Editing a nanobody against an ABM domain-containing protein

The target is a bacterial ABM domain-containing protein: MILVLGTVRLAPDNLERARAAMDAVISASRAEDGCIAYSYAQDVLDPTIVHVVEKWRDRETLDAHFRTPHLQEWRATWDDIGITDRKLTIFDIDEGSPI

The starting nanobody, numbered sequentially like the target, is: QVQLVESGGGLVQAGGSLRLSCAASGRTAIILNMGWFRQAQGKEREFVATINWLDEKTYYTNSVKGRFTISRDDATNTVYLQMNSLKPEDTAIYYCAASNTDDDTYGYDASNYSYWGQGTQVTVSS

In silico complex, binder last:
């Protein structure tokens, strides 16, 4: 199972303007084969930080996601909405256990 | 987690060519970038070339543009460095590197690479 974790920086006013575009990419990504989780979350202590959390069944389904039109459309908005300081890391994980 | 093994280094005359290979094994599903760095005797390690594993975009240091080509083989998790028109200044230990992090630096900074090979010597004689 593939875990994607990271952050981007985005001003809170720009986050509100980007909400429809975020809904579009998140909703389309959640419908993809192999997407287990896909979420953006604003940090409660620093509202300029947006956390990115993704889970994918395998690397192949993550690679397919990267080629989708909805991801390309989302990436095309980044300069306009002011996404900066993007840093994402990939992990190869097992399923884990609830606590 | 990821092991990198370089091959294809050696001695070549100026103007000659070499092809370096770097095979990745282990937990290769986390690789986002692979590339080459080099270290000449008495100098700091410097960036040579990198390839992004998702979009296949390539980046080169200025001194090798037009002479070196980085490429990959998905089936074998291998990256290649084709080095043409070699100069004595290209003499160095060449290190393969891999990163599981994607960020705005495009892989130019060695600190973004968590996995390193042991290096292969390239010697270009005049």
């Amino acid at each position: 199972m593939i875990l994607v974790l990271g952050t981007v920086r985005l001003a809170p006013d720009n986050l509100e303007r980007a909400r429809a575009a975020m809904d579009a990419v998140i909703s389309a990504s959640r419908a993809e084969d192999g997407c287990i989780a896909y979420s953006y979350a604003q940090d409660v202590l620093d509202p300029t930080i947006v956390h990115v959390v993704e889970k994918w069944r395998d690397r192949e389904t993550l690679d397919a996601h990267f080629r989708t039109p909805h991801l390309q459309e989302w990436r095309a908005t980044w300069d306009d909405i002011g996404i900066t300081d993007r840093k994402l890391t990939i992990f190869d994980i097992d399923e884990g256990s609830p606590i | 987690q990821v092991q990198l093994v370089e091959s294809g280094g050696g001695l070549v005359q100026a103007g000659g060519s070499l092809r370096l290979s770097c095979a990745a094994s282990g937990r290769t599903a986390i690789i986002l970038n692979m590339g080459w760095f080099r270290q000449a005797q008495g100098k700091e390690r410097e960036f040579v070339a990198t390839i992004n594993w998702l979009d296949e975009k390539t980046y080169y240091t200025n001194s090798v543009k037009g002479r070196f080509t980085i490429s990959r083989d998905d089936a074998t998790n291998t990256v290649y460095l084709q080095m043409n028109s070699l100069k004595p200044e290209d003499t160095a230990i060449y290190y393969c590197a891999a990163s599981n992090t994607d960020d705005d630096t495009y892989g130019y900074d060695a600190s973004n690479y968590s996995y390193w090979g042991q290096g292969t010597q390239v010697t270009v004689s005049s």

All structures and outcomes here are computed by a structural model and remain unverified by measurement.

The first variant pairs I30Y in CDR1 with D104E in CDR3. The binder's I30 rests against target I90, F91 and D92, while D104 hydrogen-bonds to the backbone of target D85 and R86. How does predicted binding shift, if at all? It shifts sharply downward. The model cannot place the variant reliably, so neither edit can be singled out, and the starting design remains the current lead.

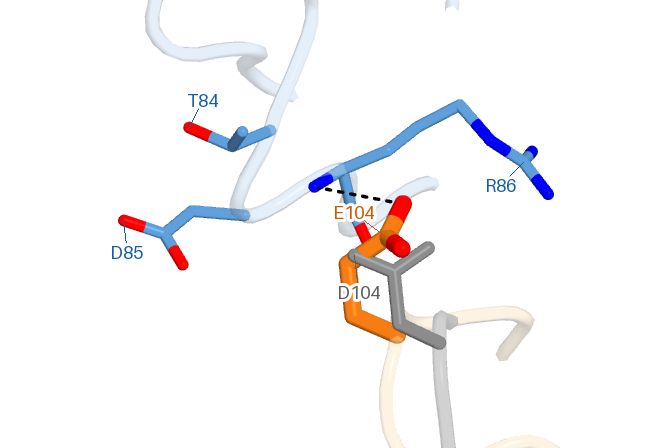
D104E beside target D85 and R86, with the old side chain gray, the new one orange and target residues blue. The close-ups each come from a single predicted structure, whose polar contacts are dashed; only those that persist from model to model count as bonds in the text.

Next, I30Y comes with N100Y, T101W and D103Q in CDR3. N100 hydrogen-bonds to the backbone of target I90, T101 to target T89, and both T101 and D103 touch target K87. Is predicted binding gained or reduced? Greatly reduced, again without a trustworthy pose. Large aromatic rings may crowd this target strand, though tyrosine at binder position 30, common to both variants, is only a suspect.

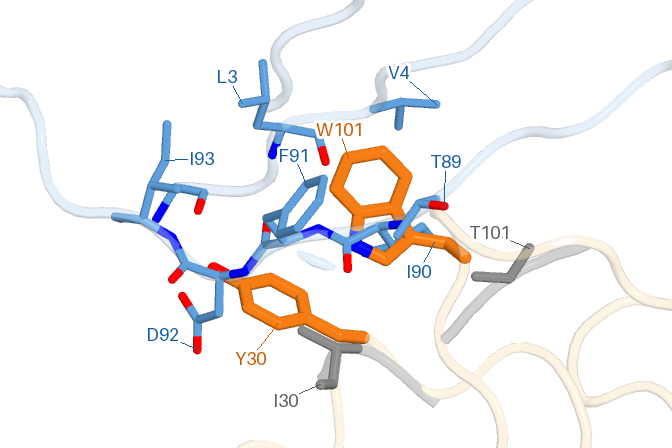
I30Y and T101W near target T89 to D92, overlaid on the earlier pose.

Now consider R27S, L54V, T101F and D104Y. In CDR1, R27 hydrogen-bonds to the backbone of target D92; in CDR2, L54 leans on target F66; T101 and D104 hold the target's D85–T89 stretch. Does the model make this a better or a worse binder? A much worse one. V54 still meets F66, but the hydrogen bonds from positions 27, 101 and 104 disappear, which plausibly explains the drop.

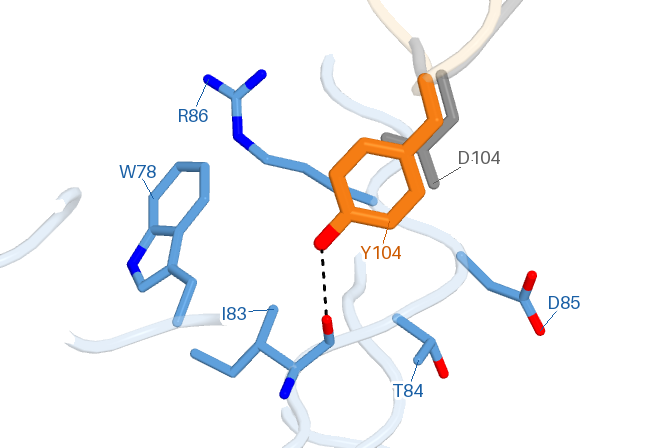
D104Y near target W78, D85 and R86.

Another variant combines A29Y, I30L, D55E and D102L. A29 makes a backbone hydrogen bond to target R59, I30 lies along target I90–D92, and D55 in CDR2 only grazes target F66. D102 in CDR3 salt-bridges target R86 and pairs backbones with target L88. Is the predicted effect on affinity positive, negative or null? Positive, and this becomes the current lead.

Y29 keeps the backbone bond, lies against R59 and D92, and hydrogen-bonds to D92, while L30 stays on F91 and D92. The longer E55 reaches F66 and forms salt bridges with target R75 and R86. L102 nestles against L88, and binder D104 takes up a salt bridge to R86. These gains probably outweigh a few lost contacts, but the credit belongs to the edits together.

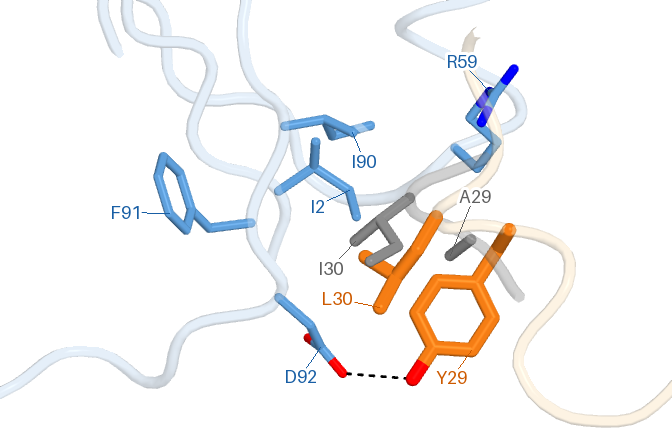
A29Y and I30L beside target I2, R59, F91 and D92.

K57T alters a CDR2 residue with no lasting target contact. Would it be expected to beat the current lead? Probably not; they come out about even. Threonine also stays clear of the target, which likely explains the tie, and K57 is retained.

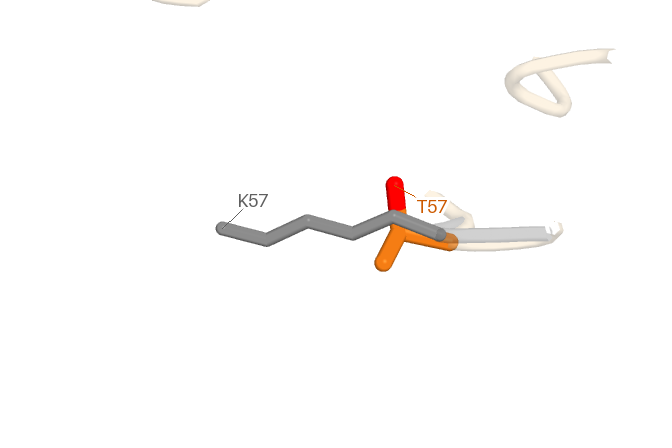
K57T, with no target residue close enough to draw.

L54K replaces the leucine resting on target F66. Is it a predicted improvement over the current lead? No, it is a step backward. Lysine still reaches F66, but binder L102 loses its side-chain contact with target L88. A positive charge probably suits an aromatic patch flanked by arginines less well than leucine does.

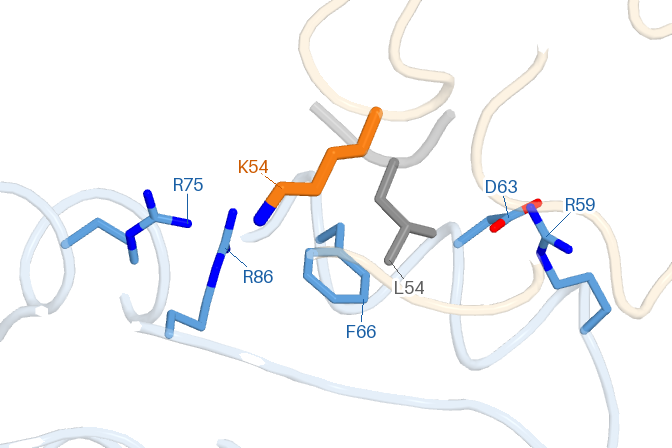
L54K among target R59, F66, R75 and R86.

Take R27V, L54Y, E55D and T101L together. In the current lead, R27 salt-bridges target D92, L54 touches target F66, E55 bridges target R75 and R86, and T101 hydrogen-bonds to target T89. Which way does predicted binding move? Far downward. Y54 adds contact with target L88, but the links to D92, R75 and T89 from these positions vanish. The extra nonpolar contact apparently cannot repay the polar losses.

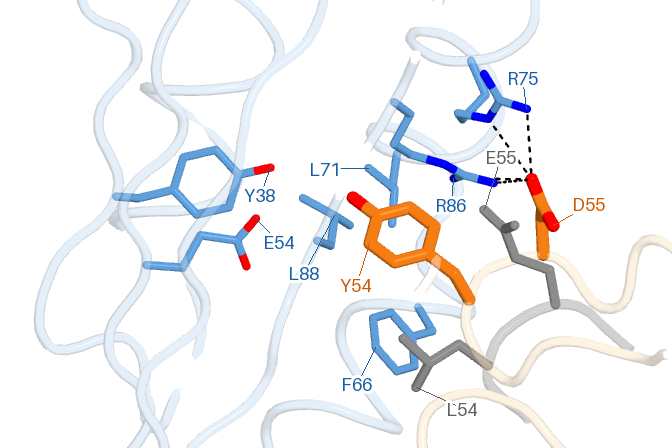
L54Y and E55D near target F66, R75, R86 and L88.

E55D is also tried with D104F, changing both acids that salt-bridge target R86. Does the model show binding gained or reduced? Heavily reduced. The shorter D55 loses steady contact with the target, and F104 keeps a backbone bond to R86 but cannot pair with its charge. Leaving this basic patch without its acidic partners is the likely cost.

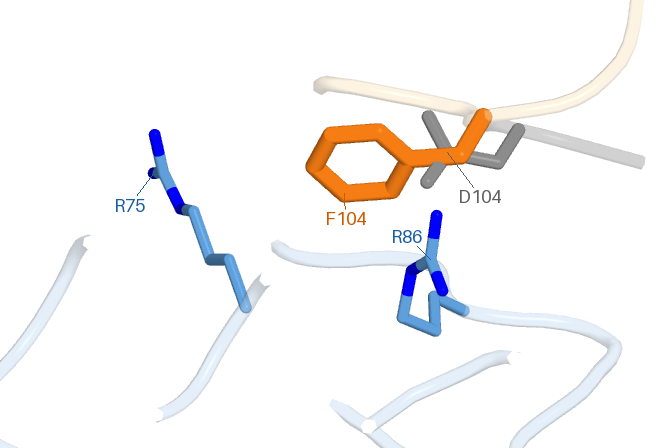
D104F beside target R75 and R86.

What about W53L with N100S? W53 in CDR2 merely brushes target R59, and N100 bonds to the backbone of target I90 through both its main chain and its side chain. Is the predicted result a better or a worse binder? A better one, which becomes the current lead. L53 remains marginal and S100 keeps only the main-chain bond, so the contacts do not explain the gain.

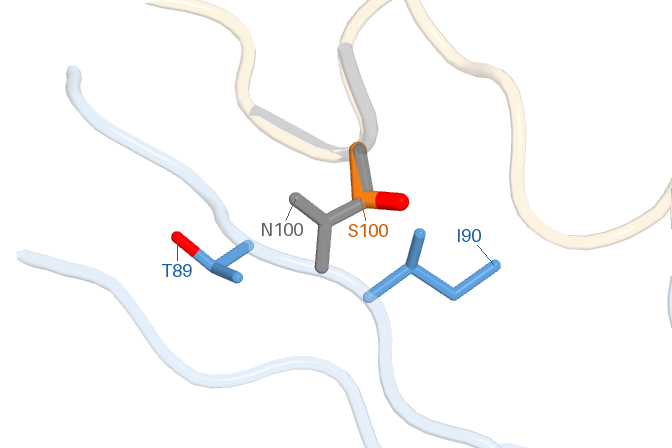
N100S beside target T89 and I90.

Y29E and S100I follow. Y29 now touches target I2, R59 and D92 and hydrogen-bonds to D92, while S100 pairs with the backbone of target I90. Is the computed effect on affinity positive, negative or null? Strongly negative. I100 adds contact with target T89, but E29 gives up I2 and the bond to D92, and sets a negative charge beside that aspartate. Repulsion may contribute, although neither edit is isolated.

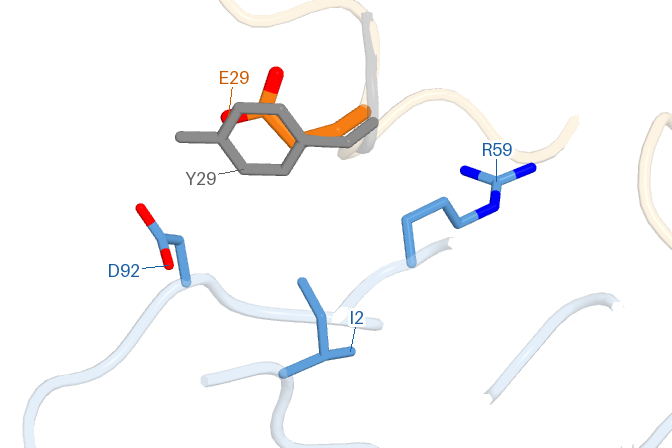
Y29E among target I2, R59 and D92.

D104T changes only the aspartate that lies against target R86, salt-bridges it and pairs with its backbone. Would this be expected to outdo the current lead? Probably not; it falls far short. Threonine preserves just the backbone bond, suggesting that the charge pair matters greatly. Charge may not be sufficient, since the earlier glutamate variant also fared badly, albeit alongside I30Y.

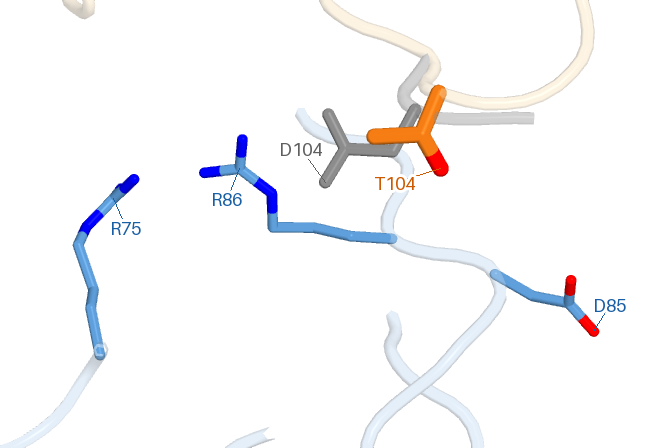
D104T near target R75, D85 and R86.

D104T appears again with R27Y, I31A and L54N. Besides D104's hold on target R86, this concerns R27's salt bridge to target D92, I31's backbone bond to target R59, and L54's contact with target L62 and F66. Does the model see an improvement? No, a large step backward, with no dependable placement on the target. D104T alone is already costly, so little can be learned about the others.

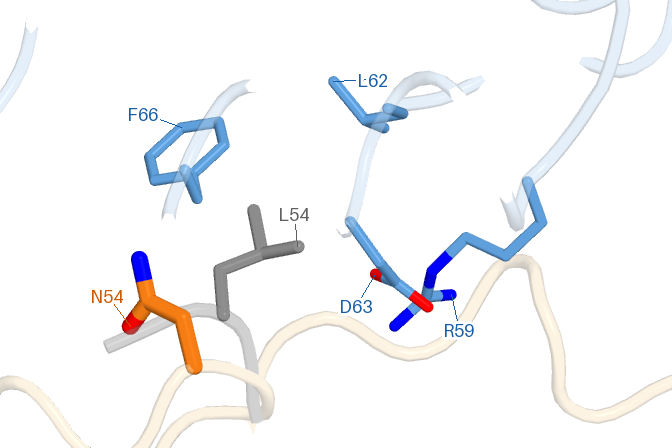
L54N near target R59, L62 and F66, overlaid on the earlier pose.

L53G removes a side chain that only skims target R59. How does predicted binding respond? It shifts downward. The contacts look unchanged and offer no explanation; perhaps glycine leaves CDR2 too flexible.

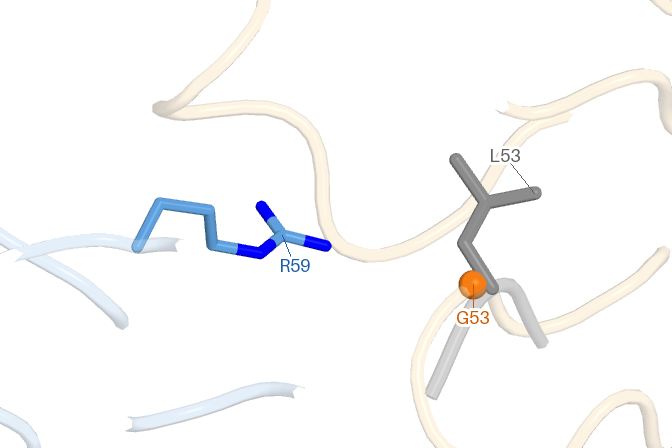
L53G near target R59.

L32I reshapes a CDR1 side chain that sits against target I90. Is predicted binding gained or reduced? Neither; it is about unchanged, and L32 stays. Isoleucine makes the same contact, so either hydrophobic shape seems to serve.

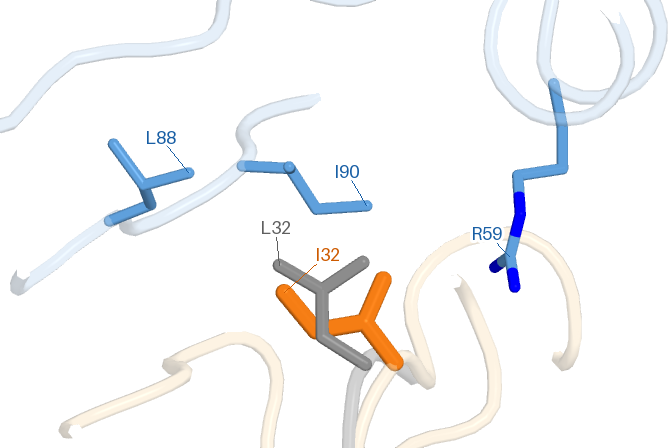
L32I near target R59, L88 and I90.

The next pair is L30R and L102D. L30 touches target F91 and D92, and L102 pairs backbones with target L88. Should we expect a better or a worse binder? A much worse one. R30 gains a salt bridge to D92 but leaves F91. D102 bridges target R86, while binder E55 loses its own bridge there and D104 loses its backbone pairing with R86. The acids may be competing for one arginine: a new salt bridge can come at the expense of existing contacts.

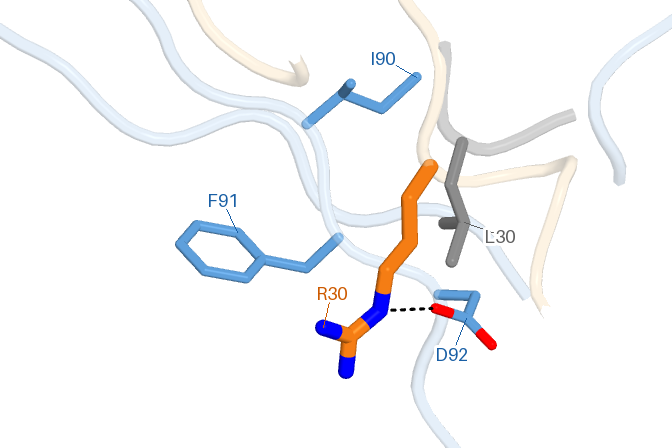
L30R beside target I90, F91 and D92.

L102F alters that same partner of target L88, this time alone. Is the predicted effect on affinity positive, negative or null? Markedly negative. Phenylalanine keeps the backbone bond and adds contact with target R86 and L88, so the contacts do not account for the loss. The ring may be too bulky here.

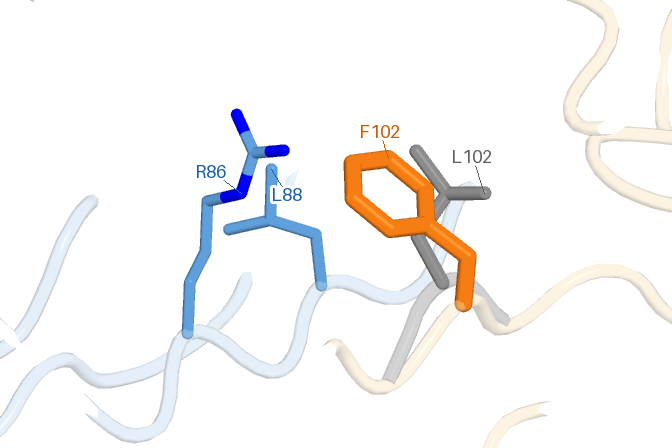
L102F beside target R86 and L88.

N33M changes a CDR1 residue that has no steady contact with the target. If built, would it be expected to beat the current lead? Most likely, yes, and it takes over as the current lead. M33 also stays off the target, but binder L30 now reaches target I90 and L102 reaches target R86. Methionine may help indirectly by settling the loops.

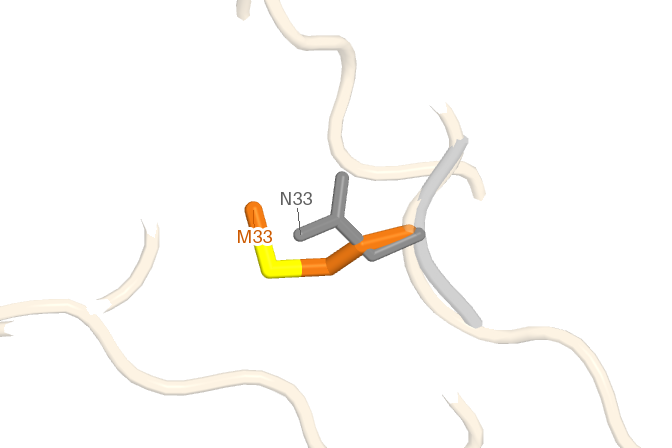
N33M, with no target residue within drawing range.

Now take I31L with E56D. I31 bonds to target R59 through its backbone, and E56 in CDR2 makes no persistent contact. Is this a predicted improvement? No, it is on par, and neither edit is kept. The backbone bond survives and D56 stays away from the target, so these modest swaps probably disturb little.

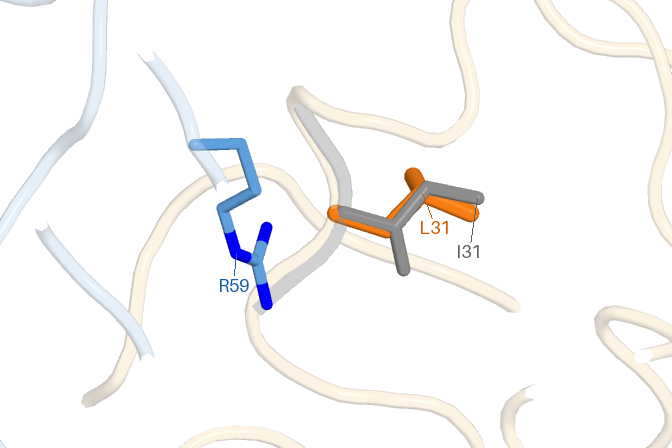
I31L beside target R59.

Consider L53Y, S100M, D103S and D104S. L53 brushes target R59, S100 pairs with target I90, D103 touches target K87, and D104 salt-bridges target R86. Where does predicted binding go? Steeply downward. Y53 and M100 keep their predecessors' contacts, but S103 hardly reaches K87 and S104 offers hydrogen bonds without a salt bridge. This echoes D104T, though the other edits may contribute.

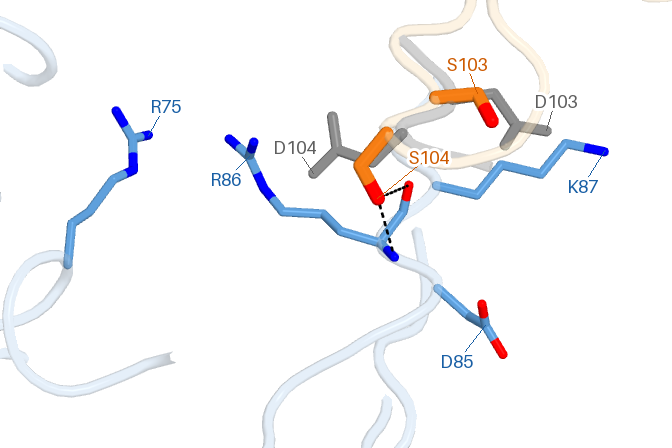
D103S and D104S near target D85, R86 and K87.

The best design overall carries A29Y, I30L, N33M, W53L, D55E, N100S and D102L. It has a confidently modelled interface and is predicted to bind far better than the start: QVQLVESGGGLVQAGGSLRLSCAASGRTYLILMMGWFRQAQGKEREFVATINLLEEKTYYTNSVKGRFTISRDDATNTVYLQMNSLKPEDTAIYYCAASSTLDDTYGYDASNYSYWGQGTQVTVSS

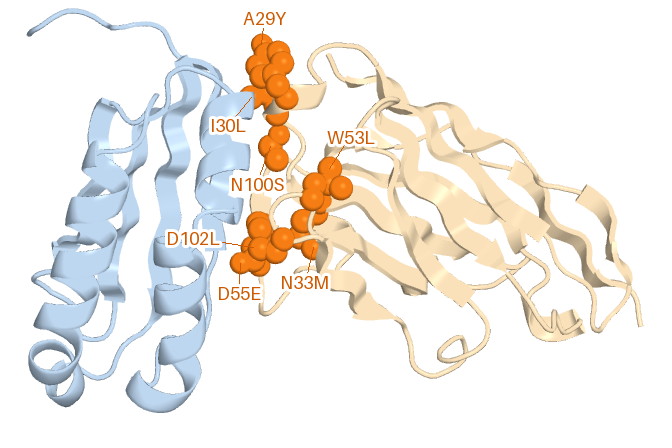
The final complex, with the target pale blue, the binder pale orange and side chains differing from the start as orange spheres.

The predictions favor a binder whose CDR3 runs along the target's D85–I90 stretch, making backbone bonds from positions 100, 102 and 104. The preferred side chains there are serine at 100, threonine at 101 for target T89, leucine at 102 and aspartate at 104 for target R86, the last two supported by single edits. In CDR2, they favor leucine at 54 against target L62 and F66, and glutamate at 55 to span target R75 and R86. In CDR1, they favor R27 and Y29 engaging target D92, backbone bonds from 29 and 31 to target R59, and aliphatic side chains at 30 and 32 over target I90 and F91.

Just off the interface, the model prefers methionine to asparagine at binder position 33, and leucine to glycine at 53. It argues against lysine at 54, phenylalanine at 102 and losing the aspartate at 104. Less certainly, because these edits come in groups, it disfavors tyrosine or arginine at 30, an acid at 29 or 102, and shortening E55.